# A minibinder against Spiroplasma ribosomal protein L7Ae

The binder covers a surface of the putative 50S ribosomal protein L7Ae from Spiroplasma that takes in a helix bearing basic and aromatic side chains, the strand after it, and the C-terminal end. All structures and binding changes here come from computer modelling, and none is measured.

Target sequence: MDEKGYNYLGLAMKARKISTGSTLLEQIKKKKVFLVLSVKTMGQTQEKRFSQKCFFYQIPYFNLLNETTLYEKLGINNIKVFGITDINLAKQIIGLITM

Starting binder, 94 residues: NHMKEKISPEDFKIFSKWLTRKLERWIEDPDDNLSEEEKEGLKEKARKLRKWLEKAKKEGPPTPLEVLEAGYPPPSKETIEKAKKFLKEEEAKQ

Predicted starting complex, target first:
């Protein structure tokens, strides 16, 4: 994902359109999440869990985030998985990912 | 708009094969956090994906937008590279 993608992720965070942590899986089940992104270095067990949940609930999932870039651009060092809860922001990010 | 441009035949072949094989592995070894209903539903969604892929093979490669509208993540260049690596590793186990 390029710099524009990380900028959109930052915008989603500032707008409070991000789900993380212990509530993310429940919000996925409730169809409140339109895109899920995880860091490349996430452990295999957690990656399997989110990829299968997203496939079941038909939510686009990408395991592509760079932890160093998250820290340097967004100040993030302890969050491994992000749910985008705004459909328009999700569509913008997907478009950048698939270029 | 690249989301409306057809995926290359080569990339779509790799993407289809990768999705099919990953899904077979998921059914054989589903995550422990899935409920029994989710595990059973995973099989049904796998059947729907296979049917969708067969239709796309007959009609020609879809656009990324069509993949997204069907409920699946559209492939990126990184997706295709991961798919190639996965498929190469699967063949080495044979």
């Amino acid at each position: 994902m390029d710099e524009k993608g990380y900028n959109y992720l930052g915008l989603a965070m500032k707008a409070r359109k991000i789900s993380t942590g212990s509530t993310l899986l429940e919000q996925i089940k409730k169809k409140k999440v339109f895109l899920v992104l995880s860091v490349k270095t996430m452990g295999q067990t957690q990656e399997k869990r989110f990829s299968q949940k997203c496939f079941f609930y038909q939510i686009p999932y990408f395991n592509l985030l760079n932890e160093t870039t998250l820290y340097e651009k967004l100040g993030i060092n302890n969050i491994k998985v992000f749910g985008i809860t705004d459909i328009n922001l999700a569509k913008q990010i997907i478009g950048l990912i698939t270029m | 708009n690249h989301m409306k441009e057809k995926i290359s035949p080569e990339d779509f072949k790799i993407f289809s094969k990768w999705l099919t094989r990953k899904l077979e592995r998921w059914i054989e070894d589903p995550d422990d956090n899935l409920s029994e209903e989710e595990k059973e539903g995973l099989k049904e969604k796998a059947r729907k994906l296979r049917k969708w892929l067969e239709k796309a093979k007959k009609e020609g490669p879809p656009t990324p937008l069509e993949v997204l509208e069907a409920g699946y993540p559209p492939p990126s260049k990184e997706t295709i590279e991961k798919a190639k690596k996965f498929l190469k590793e699967e063949e080495a186990k044979q």

At the start, the binder's first two helices and the loop between them lie against target K48 to Y57, while its N-terminus and later segments meet the strand and C-terminal end. Target residues are labelled as such, and all others belong to the binder. Each mutant is made from, and compared with, the incumbent, meaning the best design so far.

1. E5R, P64L and K82Q change two residues with no lasting target contact and a helix 4 lysine that hydrogen-bonds to target N63. Benchmarked against the starting design, the mutant ranks higher for predicted binding and becomes the incumbent. Q82 keeps a bond to the backbone of target N63, L64 grazes target T98, and A70 gains a backbone hydrogen bond to target Q58. R5 finds no regular partner. Small shifts in fit may explain the gain, but no single mutation can be credited.

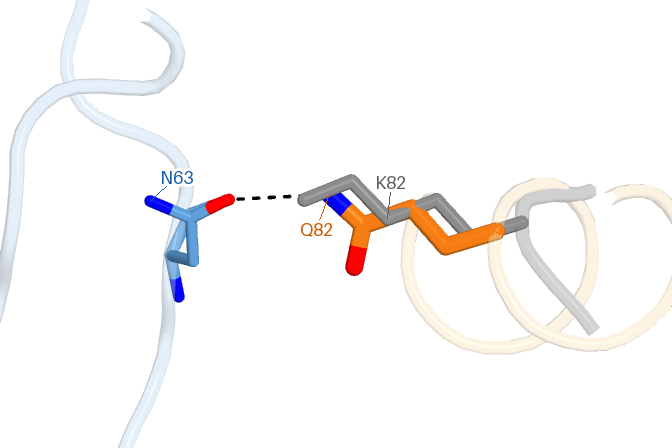
K82Q beside target N63, with the old side chain gray, the new one orange and target residues blue. Here and below, any dashes link polar atoms that lie close in one sampled model; a bond that most other predictions lack is treated as absent in the text.

2. D31E, E38I and L68M alter the acids that pair with target R49 and K53, respectively, and a leucine resting on target P60. Together they are expected to weaken the complex. E31 disengages, I38 retains only target F56, and M68 meets target I94. Losing both salt bridges to this basic helix is a plausible cause.

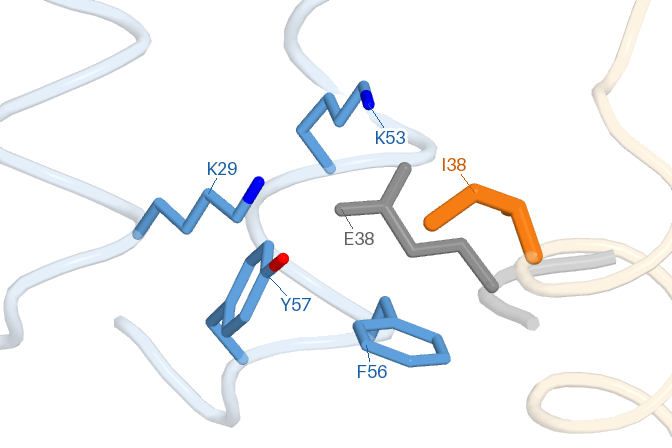
E38I with target K53, F56 and Y57.

3. H2L replaces a histidine hydrogen-bonded to target G95 and T98, and A70F enlarges a helix 3 residue whose backbone bonds to target Q58. With these mutations, the complex is predicted to form less readily. L2 touches only target M99, and F70 makes no lasting contact. The lost bond at position 70 or the ring's bulk may be responsible, though this pair does not separate the two sites.

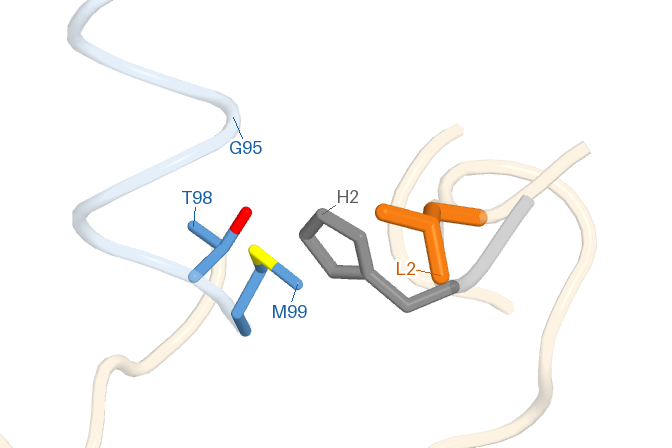
H2L with target G95, T98 and M99.

4. E38M changes the helix 2 glutamate that meets target K53, F56 and Y57, while P74S and S76A change loop residues on target I94 and I97. The modelled complex appears about as stable as the incumbent's, and the incumbent stays. M38 keeps the same neighbours, S74 makes only glancing contact, and A76 adds target F62. Methionine's long reach may compensate for the missing charge.

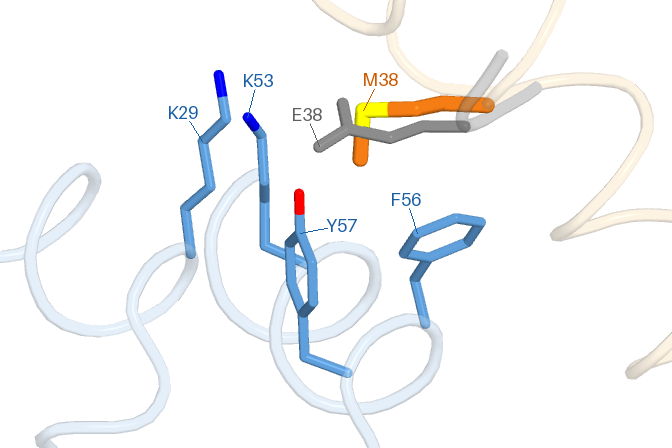
E38M with target K53, F56 and Y57.

5. E38S and Q82S shorten the partners of target K53 and N63. Relative to the incumbent, the mutant is predicted to bind worse. S38 only brushes target F56, and S82 loses contact. Serine is probably too short to span either gap.

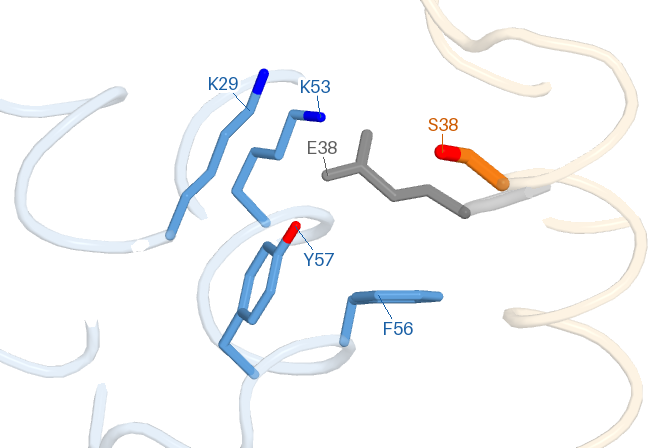
E38S with target K53, F56 and Y57.

6. D31V removes the loop acid paired with target R49, and G41D adds a side chain where helix 2 skims target F56. As a result, predicted affinity is lost. V31 keeps its backbone bond to target Q52 but cannot form a salt bridge, D41 lies against target F56, and L34 lets go of target Q52 and K53. Either the missing charge pair or an acid beside an aromatic ring could be costly.

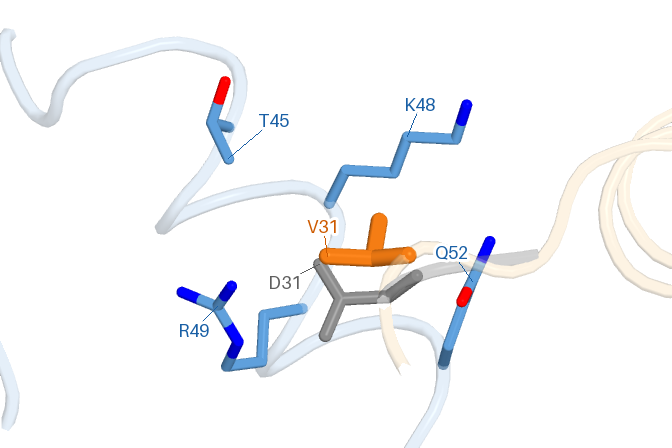
D31V with target K48, R49 and Q52.

7. R50L, L64H and Q82K change a residue without regular target contact, one grazing target T98, and one bonded to the backbone of target N63. The mutant ranks about level with the incumbent for predicted binding and is not kept. L50 stays clear, H64 settles on target T98, and K82 hydrogen-bonds to target N63. Lysine and glutamine both seem able to serve as the long polar donor here.

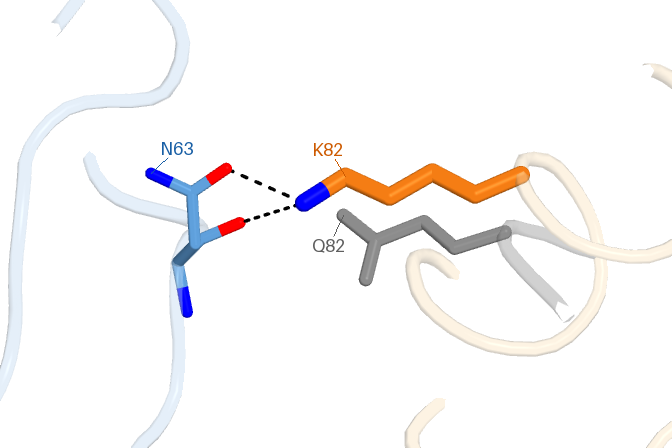
Q82K with target N63.

8. K22R changes a helix 1 lysine with no regular partner, and L42V shortens a helix 2 leucine loosely touching target Q52, F55 and F56. The pair is expected to strengthen the complex, and this mutant becomes the incumbent. R22 forms a salt bridge with target E47 and a hydrogen bond to target S51. V42 sits more firmly against its neighbours, while A46 and L49 meet target F55. Arginine's reach and a closer fit around the smaller valine may both contribute.

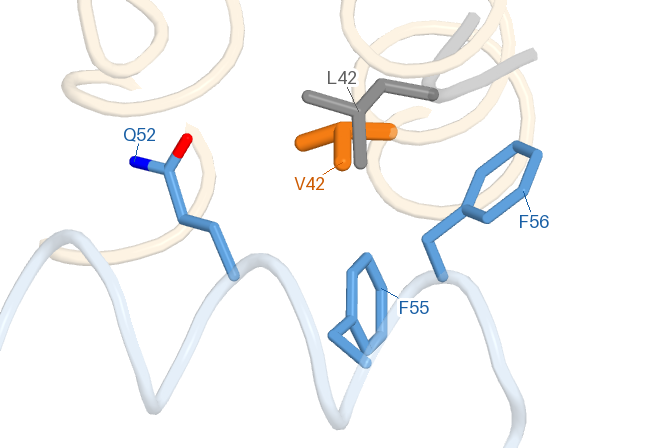
L42V with target Q52, F55 and F56.

9. R5K alters an arginine now bonded to the backbone of target T98, and K77R a helix 4 lysine that brushes target I97. The complex is predicted to form about as readily, so the incumbent stands. K5 loses the bond, while R77, D11, L64 and P75 pick up contacts with target M99. These changes may offset each other.

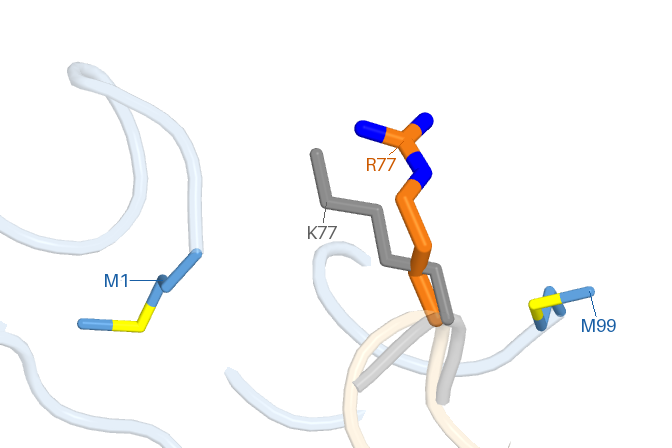
K77R with target M1 and M99.

10. L23K replaces a helix 1 leucine at the edge of target F55, and S76E a loop serine against target F62 and I97. Carrying both, the modelled complex appears much less stable. K23 lies on target F55, and E76 among target F62, L64, I97 and T98. Although contacts are added, each mutation puts a charge against largely nonpolar surface, where shedding water is probably expensive.

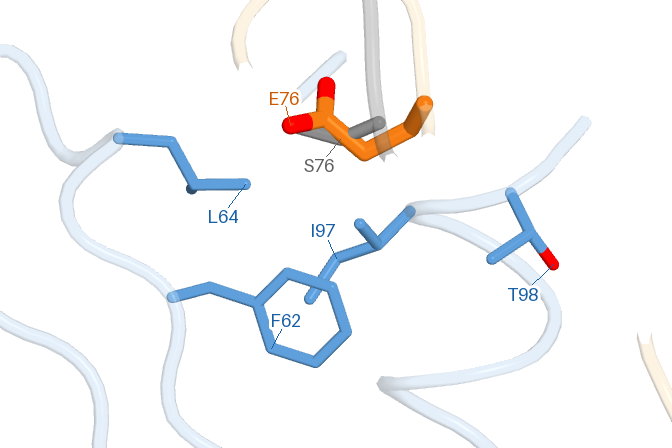
S76E with target F62, L64, I97 and T98.

11. E38D shortens the acid spanning target K53, F56 and Y57, V42F enlarges the valine on target Q52, F55 and F56, and K77F replaces the lysine near target I97. Relative to the incumbent, predicted binding is far worse. D38 keeps the salt bridge but loses target Y57, F42 keeps the same neighbours, and F77 is unengaged. Shorter reach may matter, and the ring at 42 may prop the helices apart, since A46 leaves target F55.

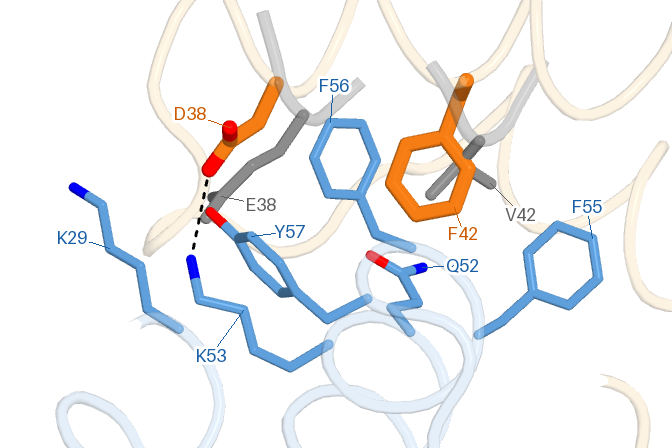
E38D and V42F with target Q52, K53, F55, F56 and Y57.

12. K45M, K77Y and Q82M replace a helix 2 lysine lying across target F55 and F56, the lysine near target I97, and the glutamine bonded to target N63. Predicted affinity falls sharply. M45 keeps the aromatic contacts, but neither Y77 nor M82 engages, and R22 loses its salt bridge. The missing polar interactions are a likely factor, and the lost charge at 45 may be another.

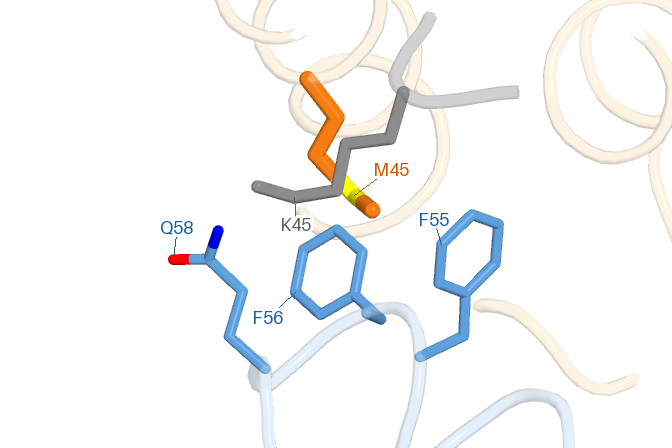
K45M with target F55, F56 and Q58.

13. L23I, K45M and P74Y change the leucine grazing target F55, the lysine on target F55 and F56, and a loop proline now on target T98. The mutant ranks far below the incumbent for predicted binding. I23 loses contact, M45 adds target Q58, and Y74 only skims target F62 and T98. P73 also leaves target P60, suggesting that the proline at 74 helps shape this loop, though the blame cannot be apportioned.

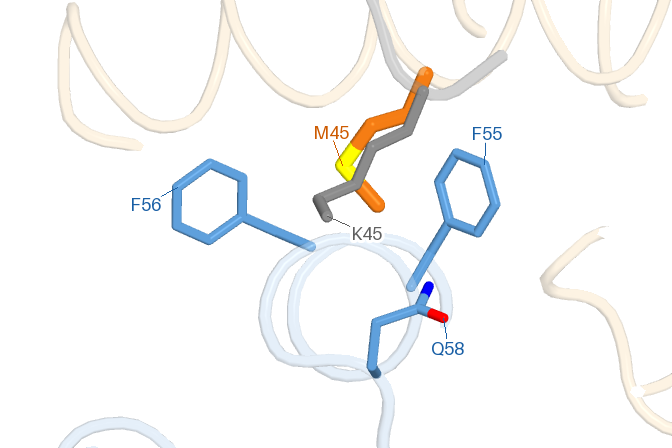
K45M with target F55, F56 and Q58.

14. L34W enlarges a loop leucine on target Q52 and K53, while K45M and P74L again change the partners of target F55, F56 and T98. The set is expected to weaken the complex greatly. W34 adds target F56, M45 keeps its neighbours, and L74 moves to target F62. The binder shifts on the target, and R22 loses target E47 and S51. Accommodating the tryptophan may drive that shift.

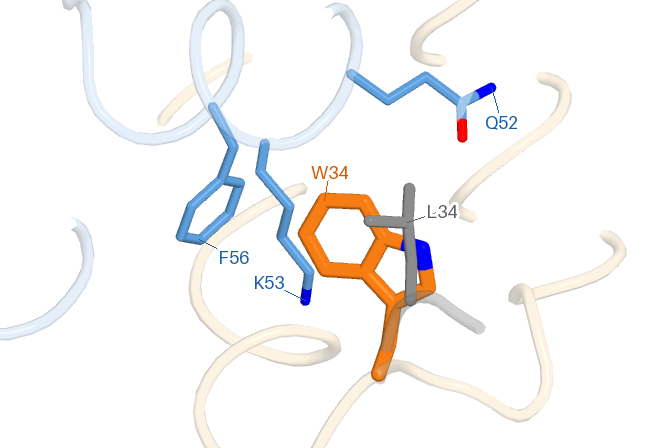
L34W with target Q52, K53 and F56.

15. W26H changes the helix 1 tryptophan covering target S51, Q52 and F55, while G41I and P75Y change light contacts with target F56 and T98. The complex is predicted to form much less readily. H26 hydrogen-bonds to target Q52 but no longer covers target S51, I41 presses on target F56, and Y75 remains peripheral. A smaller ring at 26 and crowding at 41 are both plausible causes.

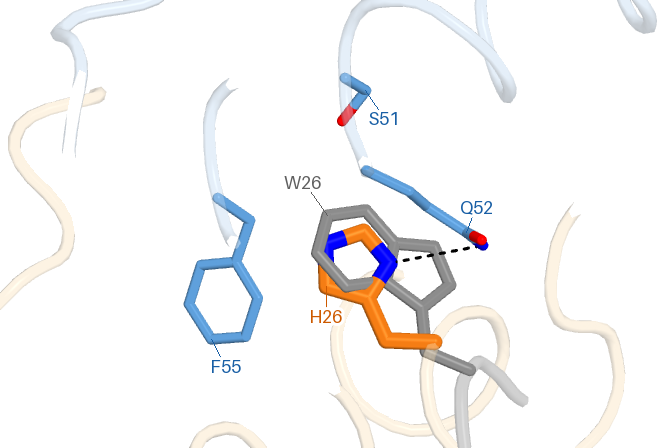
W26H with target S51, Q52 and F55.

16. H2W replaces the histidine bonded to target G95 and T98, and E37V a helix 2 glutamate brushing target F56. The modelled complex appears about as stable as the incumbent's, and the mutations are not kept. W2 bonds to the backbone of target K91 and rests on target I94 and G95, while V37 stays marginal. The N-terminus seems to trade one foothold for another.

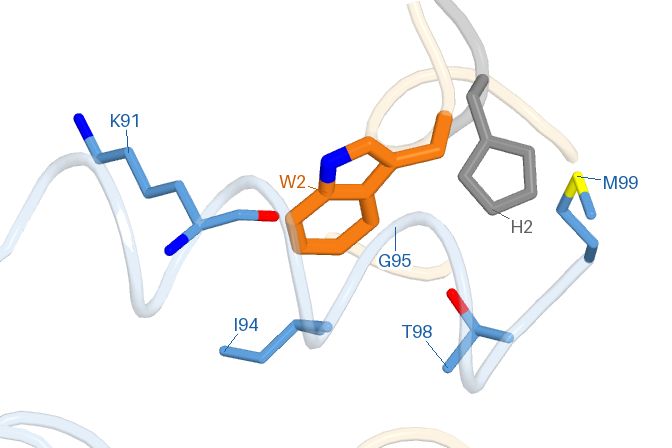
H2W with target K91, I94, G95, T98 and M99.

17. H2L and L23V replace the same partner of target G95 and T98 and the leucine beside target F55. Predicted binding is about the same, and the incumbent stays. L2 only grazes target M99, and V23 loses contact. The histidine's hydrogen bonds appear dispensable here, which points toward A70F in mutant 3, although that has a different parent.

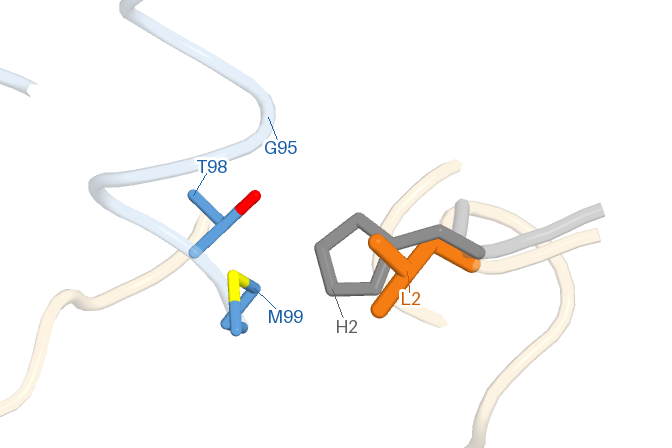
H2L with target G95, T98 and M99.

18. E37K, K45M and A46S change helix 2 residues that respectively brush target F56, cross target F55 and F56, and rest on target F55. Much predicted affinity is lost. K37 and S46 disengage, M45 stays in contact, and V42 loses target Q52 and F55. A polar serine may disturb the close fit. K45M is also suspect, since every mutant carrying it fares far worse, but its own contacts do not explain why.

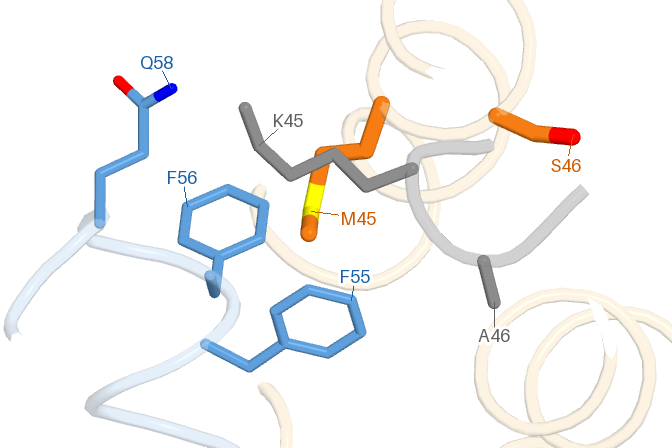
K45M and A46S with target F55, F56 and Q58.

The best design overall is mutant 8, which carries E5R, K22R, L42V, P64L and K82Q. It ranks far above the start for predicted binding, and its interface is modelled with confidence.

Final sequence: NHMKRKISPEDFKIFSKWLTRRLERWIEDPDDNLSEEEKEGVKEKARKLRKWLEKAKKEGPPTLLEVLEAGYPPPSKETIEQAKKFLKEEEAKQ

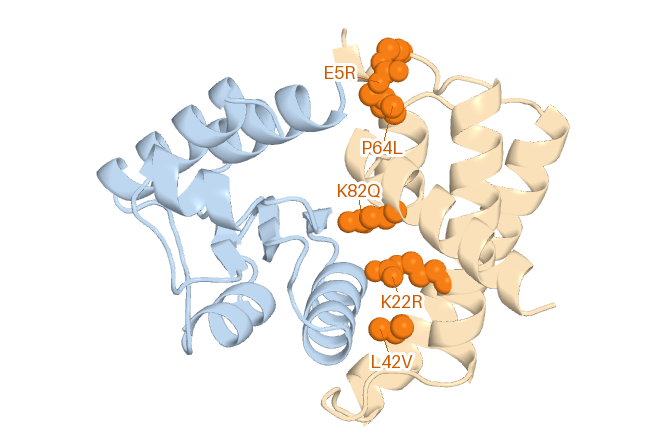
The whole final complex, with the target pale blue, the binder pale orange and side chains that differ from the start as orange spheres.

The predictions favor a close fit around target Q52, F55 and F56, supplied by a large ring at W26, leucines at 34 and 49, and compact V42 and A46, with lysine retained at 45. Around this core they favor complementary charges: R22 facing target E47, and D29 and D31 near target K48 and R49. Position 38 seems to need enough length to reach target Y57, as glutamate and methionine do, and position 82 a long polar donor for target N63. Positions 2 and 5 appear more tolerant.

Because the mutations come in groups, the warnings are inferences. The predictions disfavor new charges against the nonpolar patches at 23 and 76, added bulk at 34, 41, 42 and 70, large replacements for P74, methionine at 45, and short side chains at 38 and 82.